The binder covers one face of the β-sheet of a heavy-metal-associated domain-containing protein from Arenibacter, a surface where hydrophobic side chains lie among charged ones. The binder is a 94-residue minibinder that presents its own strands to this face.

Target sequence: MWAVAKIQHLKTDADRLKIIRNLNRILDIRVVDVDVLEGKLFFRYKNSFAFEQAKRELYRIGYPMITYTRSGEPNESTDQSYWT

Starting binder: NKLYPMARFSLDKGNLVLAVAESKDKEARLLAEIDKNGRIKEAGLVIFENGKSRLYSAKVDVKVDEKNAKKIMIKIMKEMLKSKGIKFDLKDLQ

Here is the predicted structure of the unmutated complex.
Amino acid sequence: MWAVAKIQHLKTDADRLKIIRNLNRILDIRVVDVDVLEGKLFFRYKNSFAFEQAKRELYRIGYPMITYTRSGEPNESTDQSYWT
Amino acid sequence: NKLYPMARFSLDKGNLVLAVAESKDKEARLLAEIDKNGRIKEAGLVIFENGKSRLYSAKVDVKVDEKNAKKIMIKIMKEMLKSKGIKFDLKDLQ
Repeated sequence: MWAVAKIQHLKTDADRLKIIRNLNRILDIRVVDVDVLEGKLFFRYKNSFAFEQAKRELYRIGYPMITYTRSGEPNESTDQSYWT
Repeated sequence: NKLYPMARFSLDKGNLVLAVAESKDKEARLLAEIDKNGRIKEAGLVIFENGKSRLYSAKVDVKVDEKNAKKIMIKIMKEMLKSKGIKFDLKDLQ
């Protein structure tokens, strides 16, 4: 499952590295891309529990998730659109 | 230079990203991960358009290496865009 999230305070490469280090420690989370210019995080998660762990960890380290879009089941086109 | 369309491909620590921006308000970003068996099992396509985002996924199950990864990511993006009926200018991807 895939997610894209707008992340508060994500502005520098140091912010990017801190997010990567802390989220990749979570079982069933893989950070795939971090766009510092847009303040966006792109990651995989295995289940909703892992997604909530990523959300909590981002809050804990000072980079709260403002908004997000998640994919549905892998072989079905399941879309969730957000605006921020 | 701030020229459109713009494109970026990256492969870093098994993470694959192909990003194409048709304009500042229209971008397609394909995301994939190479597993320990050298395969992509799933791809995520994010469409950014006029401040809105949509996220699609597809099961792909294809073997990749560093030499062919860009070509495979381009093919996946083209196939997913066609499947969803999304028009996108990809001419700068080769």

Initially, binder L31, V46, F48 and L55 cover a patch that includes target W2, V4, V32 and F42. Around it, binder R8 and R29 pair with target D33, R29 also with target D35, binder E33 with target R30 and R44, and binder E42 with target R44.

All structures and effects of substitutions described here are computed, not measured. Each variant is made from, and compared with, the working design, the best binder up to that point.

## Variant 1: L31F and E42F

Binder L31 rests against target W2, V32 and F42, while binder E42 forms a salt bridge with target R44. With L31F and E42F, binding is predicted to be far looser, and the variant is dropped. The binder cannot be placed reliably. Crowding at 31, the lost charge at 42 or both could be responsible.

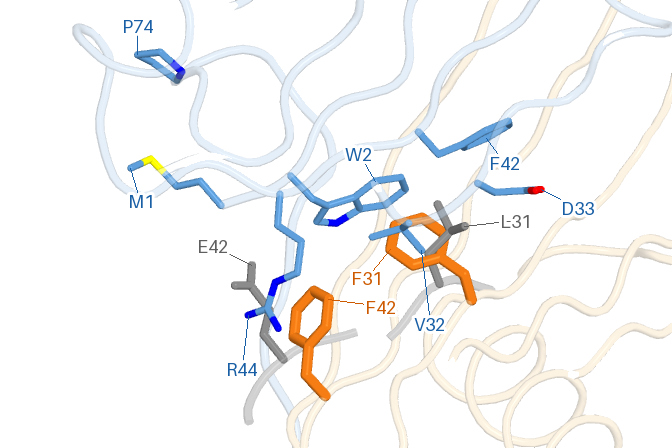
L31F and E42F near target W2, V32, F42 and R44, with old side chains gray, new ones orange and target residues blue. In every panel, a dashed line is a polar contact in that particular model; the text follows the consensus of the predictions, so the two can differ.

## Variant 2: R29M and E42W

Binder R29 pairs with target D33 and D35 and lies against F42; binder E42 pairs with target R44. Together, R29M and E42W sharply decrease predicted affinity and are discarded. No dependable binding mode emerges, plausibly because neutral side chains cannot replace the salt bridges.

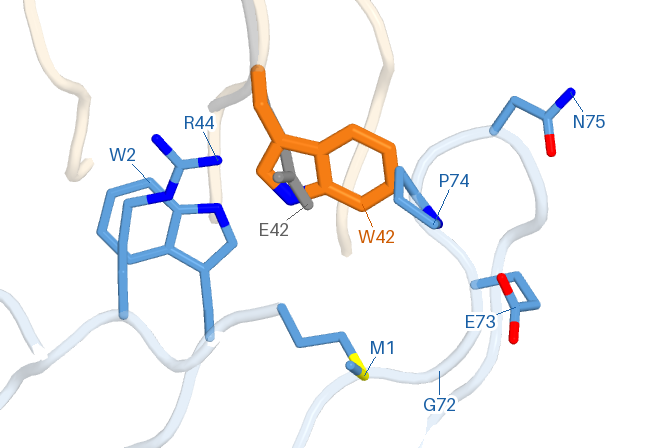
E42W, laid onto the earlier design's pose, near target M1, W2 and R44.

## Variant 3: A43M

Binder A43, in strand 4, only grazes target W2. Introducing A43M tightens predicted binding, and this variant becomes the working design. The pose shifts, but methionine also only grazes W2, so its contacts do not explain the gain.

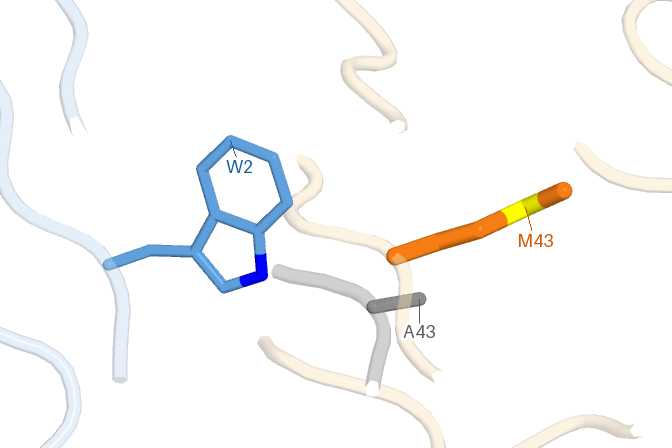
A43M beside target W2.

## Variant 4: S53K and S83V

Binder S53 now brushes target V4 and T69, and binder S83, in the helix, contacts target W83. The computed outcome of S53K with S83V is a large loss, and neither is kept. K53 meets target V4 and hydrogen-bonds to T67, while V83 has no lasting contact. The long lysine or the lost tryptophan contact may be the cause.

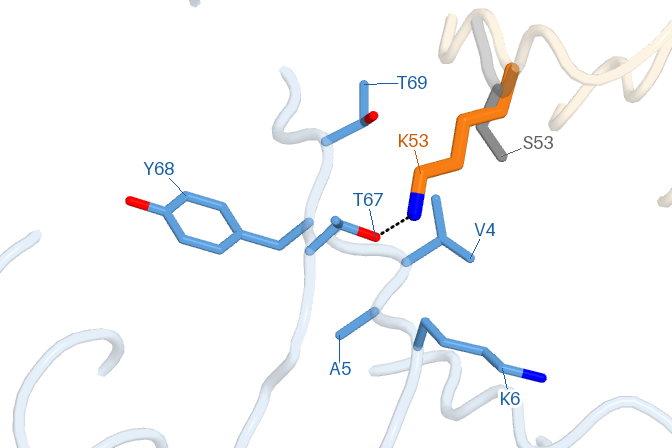
S53K near target V4, T67 and T69.

## Variant 5: E33Q and S53A

Binder E33 forms salt bridges with target R30 and R44, and binder S53 lightly touches target V4 and T69. The variant with E33Q and S53A is predicted to bind more tightly and becomes the working design.

The pose shifts. Q33 lies against target V32 and R44, hydrogen-bonding to the latter. Binder A53 and F48 both meet target W83, and binder G51 forms a backbone hydrogen bond with it. Binder N15 loses its bond to the target V31 backbone, and binder R29 its close packing with target D35. Enclosing the large tryptophan may outweigh these losses, although neither substitution can be credited alone.

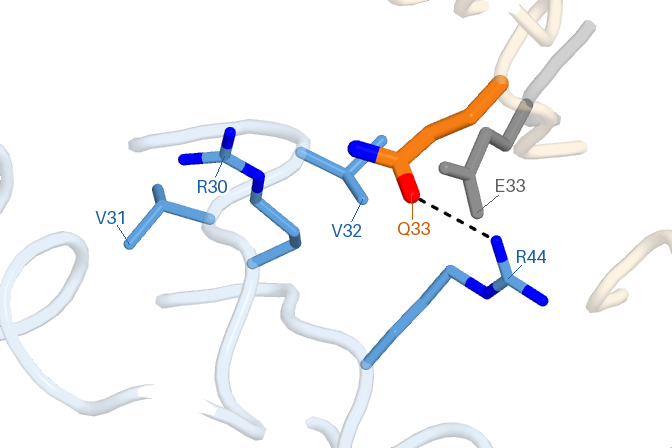
E33Q near target R30, V32 and R44.

## Variant 6: A21R and M43A

Binder A21 has no persistent target contact, and binder M43 grazes target W2. Combining A21R with the reversion M43A leaves predicted affinity about the same, so the working design stands. R21 forms a salt bridge with target E38, and A43 still grazes W2. Elsewhere, binder E42, K52 and S57 gain contacts with target W2, Y82 and N75, respectively. Either methionine is dispensable in this setting or the gains offset its removal.

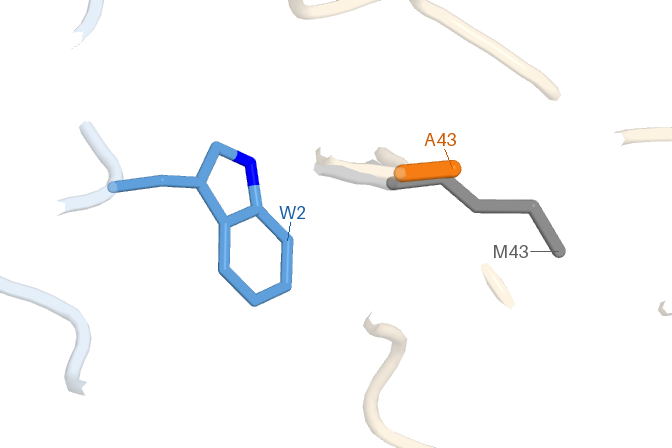
M43A beside target W2.

## Variant 7: E42D and G44S

Binder E42 lies against target W2 and pairs with R44, while binder G44 just reaches target W2. Introducing E42D and G44S greatly loosens modelled binding, and both are rejected. The complex has no reliable arrangement. Aspartate keeps the charge but may fall short of the arginine, or serine may crowd the tryptophan.

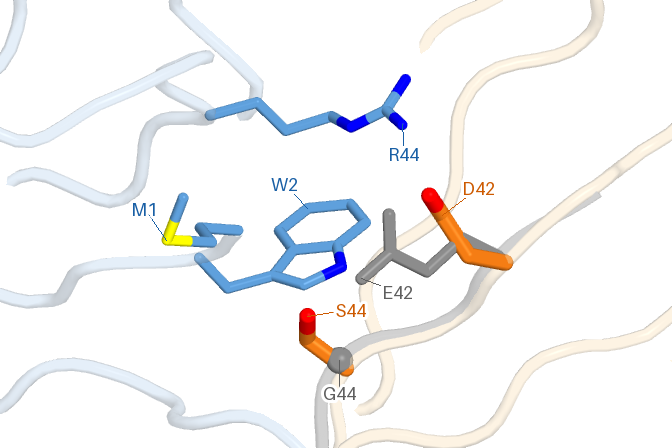
E42D and G44S, laid onto the earlier design's pose, near target M1, W2 and R44.

## Variant 8: K2L

Binder K2, in a loop, forms a salt bridge with target E38. K2L brings essentially no change in predicted binding and is not adopted. Leucine makes no stable contact; binder E42 gains a hydrogen bond to target W2, and binder G51 loses its bond to target W83. The peripheral salt bridge appears to contribute little.

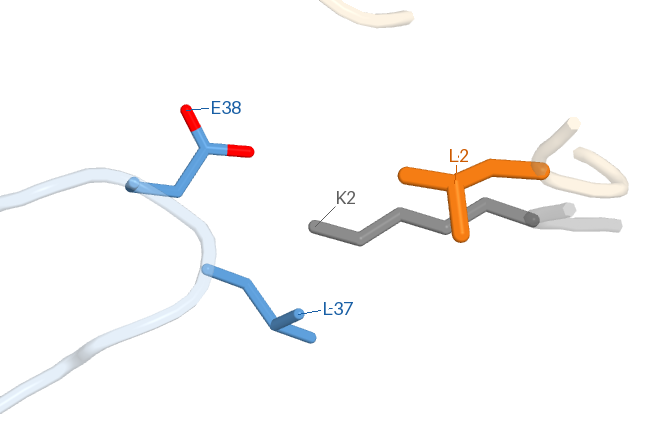
K2L near target L37 and E38.

## Variant 9: K63P

Binder K63 sits in a loop without sustained target contact. The K63P variant is predicted to be indistinguishable from the working design, which is retained. Proline also stays clear of the target, and the loop apparently tolerates its rigidity.

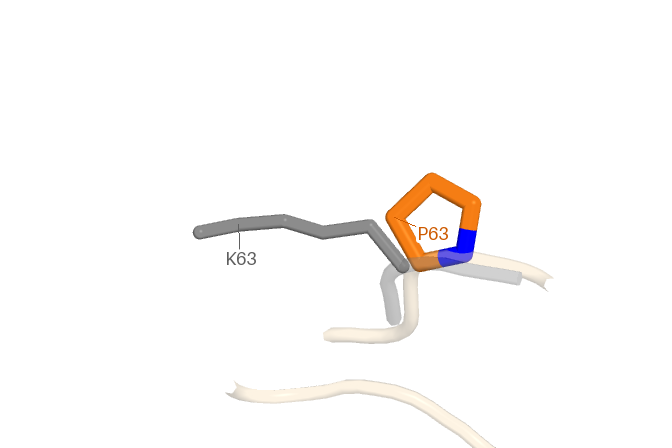
K63P, with no target residue close enough to draw.

## Variant 10: A32E and E42M

Binder A32 brushes target W2 and V32, and binder E42 contacts target W2 and R44. A32E with E42M strongly decreases computed affinity, and the pair is dropped. The binder's position becomes uncertain. A charge near hydrophobic residues could be costly, but this is also another large loss in which E42 is replaced, always alongside a second substitution.

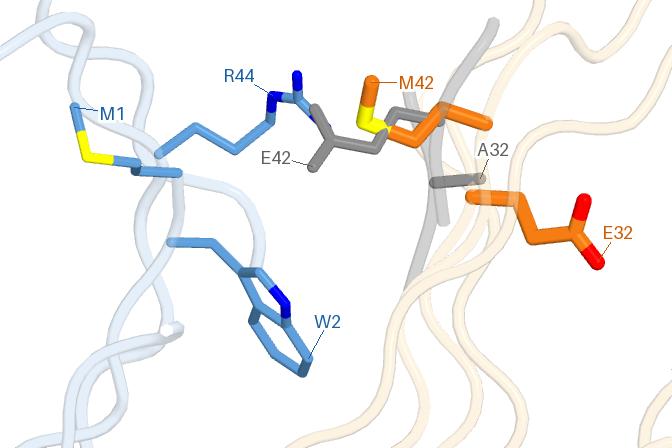
E42M and A32E near target M1, W2 and R44.

## Variant 11: A19T and K70R

Neither binder A19, in strand 2, nor binder K70, in the helix, has a regular target contact. Introducing A19T and K70R tightens predicted binding, and both enter the working design. The new side chains also remain off the target, though binder K52 now rests on target Y82. Threonine generally suits β-strands and might steady the sheet, but direct contacts do not account for the gain.

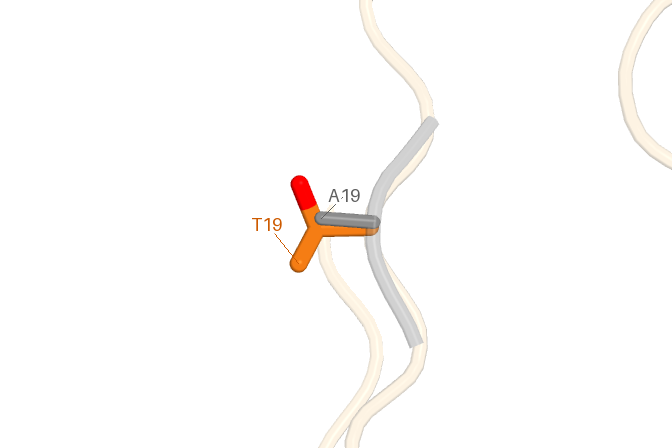
A19T, with no target residue close enough to draw.

## Variant 12: F48L

Binder F48 nestles among target V4, K40, F42 and W83. The predicted outcome of F48L is a loss, so phenylalanine stays. Leucine keeps only a glancing contact with target K40, suggesting that it is too small to span this largely hydrophobic site.

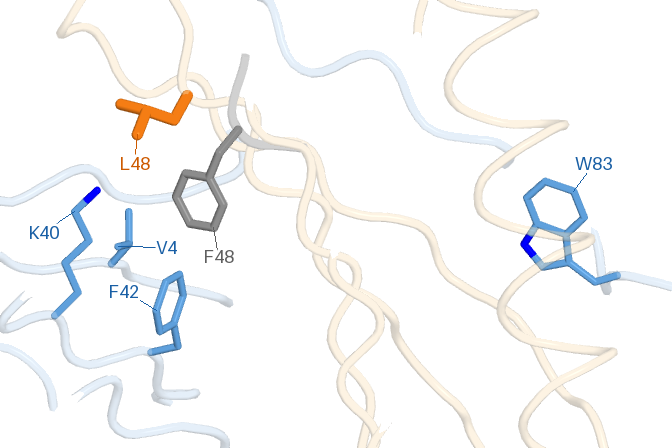
F48L among target V4, K40, F42 and W83.

## Variant 13: K52E

Binder K52 lies against target Y82. The K52E variant is predicted to bind about as well as the working design and is not kept. Glutamate skims target N75 and W83. Binder L55 gains a backbone hydrogen bond with target G72, while binder G51 loses its own with target W83. Tolerance of a charge reversal suggests that the lysine contact is optional.

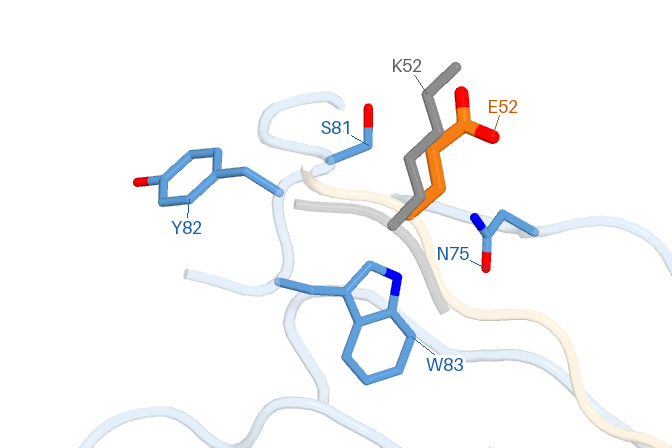
K52E near target N75, Y82 and W83.

## Variant 14: N1Q and S57A

Binder N1 makes no lasting target contact, and binder S57 lightly touches target W2 and S71. N1Q with S57A does not appreciably alter predicted affinity, and neither is carried forward. Q1 remains free and A57 keeps the same light contacts, so the serine hydroxyl seems unimportant.

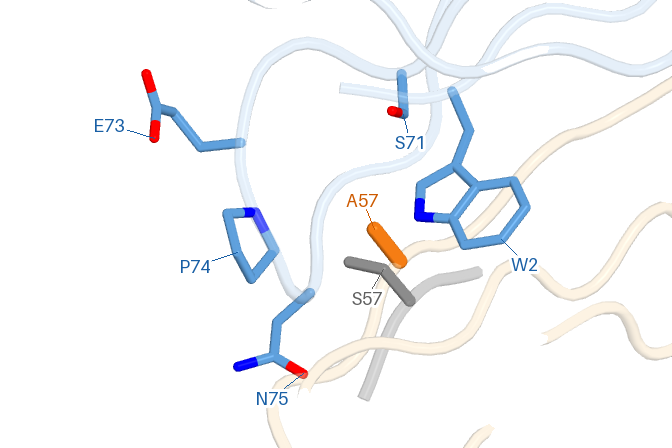
S57A near target W2 and S71.

## Variant 15: F48Y

The ring of binder F48 contacts target V4, K40, F42 and W83. Introducing F48Y greatly loosens predicted binding, and the substitution is rejected. Tyrosine retains only the contact with W83. Its hydroxyl may be too bulky or polar for the site; taken with F48L, this suggests a close fit to phenylalanine.

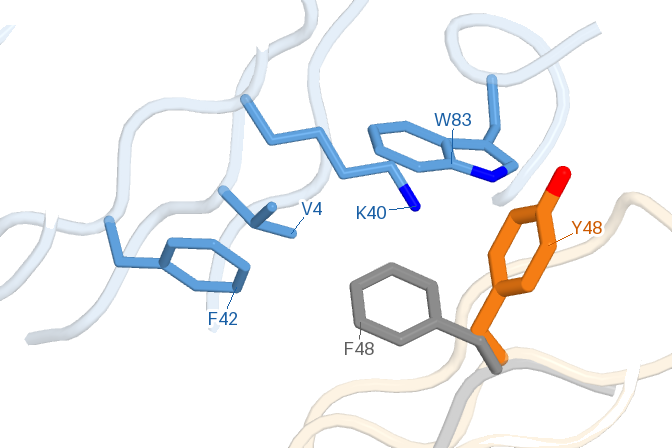
F48Y among target V4, K40, F42 and W83.

## Variant 16: L16V and Q33M

Binder L16 grazes target V32, while binder Q33 contacts target V32 and hydrogen-bonds to R44. The computed outcome of L16V with Q33M is a loss, and the working design stands. V16 leaves the target, and M33 lies against target R30, V32 and R44 without the hydrogen bond. Binder K13 and N15 regain bonds to target R30, and N15 to the V31 backbone, but binder K52 leaves target Y82. The missing polar partner for R44 may matter, though L16V could contribute.

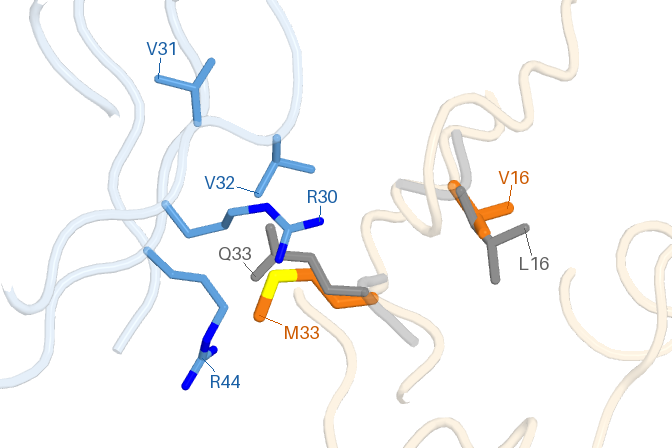
Q33M and L16V near target R30, V32 and R44.

## Variant 17: N1Q

Binder N1, at the chain terminus, has no persistent target contact. N1Q alone is predicted to be indistinguishable from the working design and is not adopted. Glutamine likewise stays off the target, consistent with variant 14.

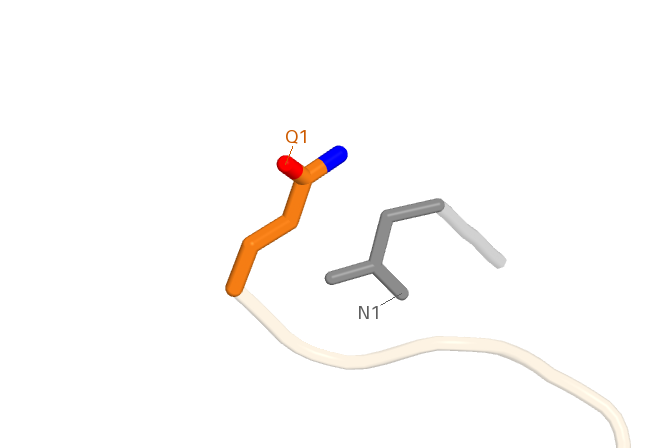
N1Q, with the old binder laid onto the new pose and no target residue close enough to draw.

## Variant 18: A21R and K52E

Binder A21 stays clear of the target, and binder K52 rests on target Y82. Together, A21R and K52E leave predicted affinity about unchanged, and neither is kept. R21 brushes target D35 and E38, and E52 skims target N75 and W83. Binder A53 and L55 gain backbone hydrogen bonds to target N75 and G72, respectively. These peripheral contacts again appear interchangeable.

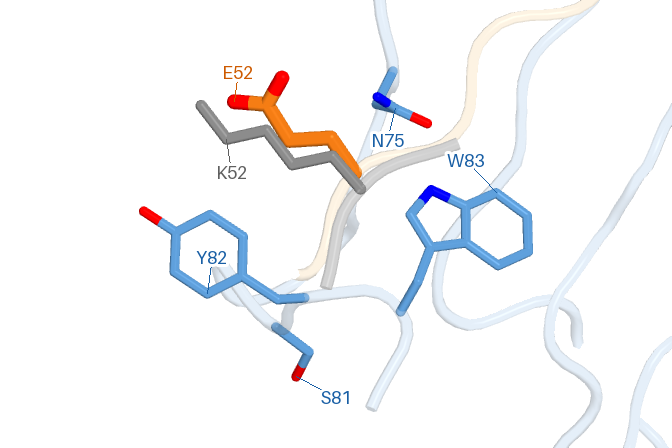
K52E near target N75, Y82 and W83.

## Variant 19: N15M and L31E

Binder N15 contacts target V32, and binder L31 sits against target W2, V32 and F42. Introducing N15M and L31E drastically loosens predicted binding, and both are discarded. No reliable complex is obtained. Burying a carboxylate in the hydrophobic patch is a likely cause, although N15M is not tested separately.

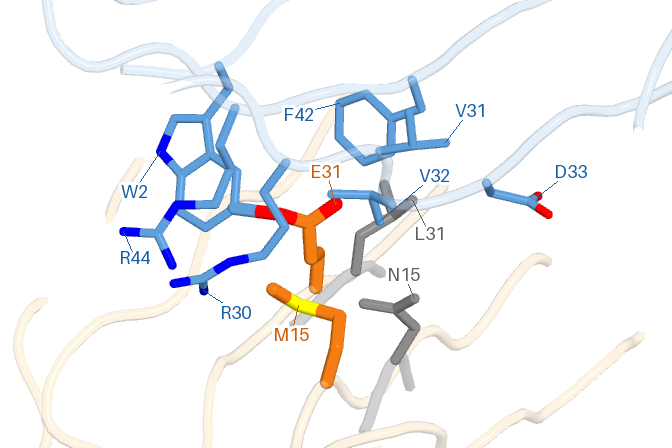
L31E and N15M near target W2, V32, F42 and R44.

## The resulting design

The best design overall is variant 11, carrying A19T, E33Q, A43M, S53A and K70R. It is predicted to bind far better than the starting binder, with a confidently modelled interface.

Final binder: NKLYPMARFSLDKGNLVLTVAESKDKEARLLAQIDKNGRIKEMGLVIFENGKARLYSAKVDVKVDEKNARKIMIKIMKEMLKSKGIKFDLKDLQ

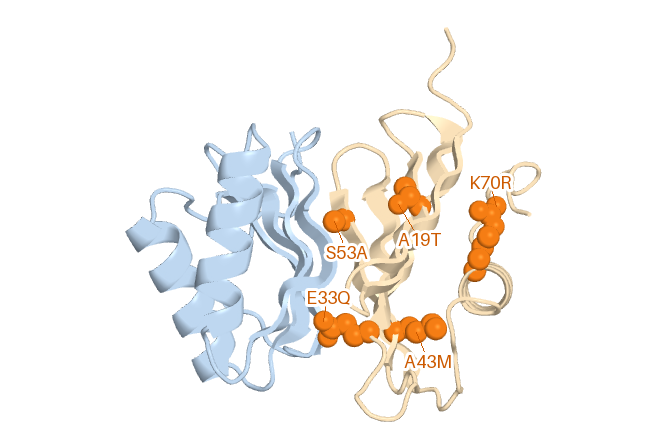
The whole final complex, with the target pale blue, the binder pale orange and side chains that differ from the start as orange spheres.

The predictions favor a closely fitted hydrophobic center. Binder L31, V46, F48 and L55 cover target W2, V4, V32 and F42. The clearest requirement is phenylalanine at binder position 48, where leucine and tyrosine each weaken predicted binding on their own. Leucine is the supported choice at 31, since variants with an aromatic or acidic residue there fare far worse, albeit with second substitutions.

Around this center, the predictions favor binder R29 opposite target D33 and D35, and binder E42 and a neutral, hydrogen-bonding Q33 opposite target R44. A small alanine at binder position 53 joins F48 and the G51 backbone around target W83. These preferences rest on paired substitutions and are less certain. Binder positions 1, 2, 21, 52, 57 and 63 tolerate the changes tried, and extra peripheral contacts bring no clear predicted benefit. The changes to avoid are reshaping F48, putting charge into the hydrophobic patch, and shortening or neutralizing E42.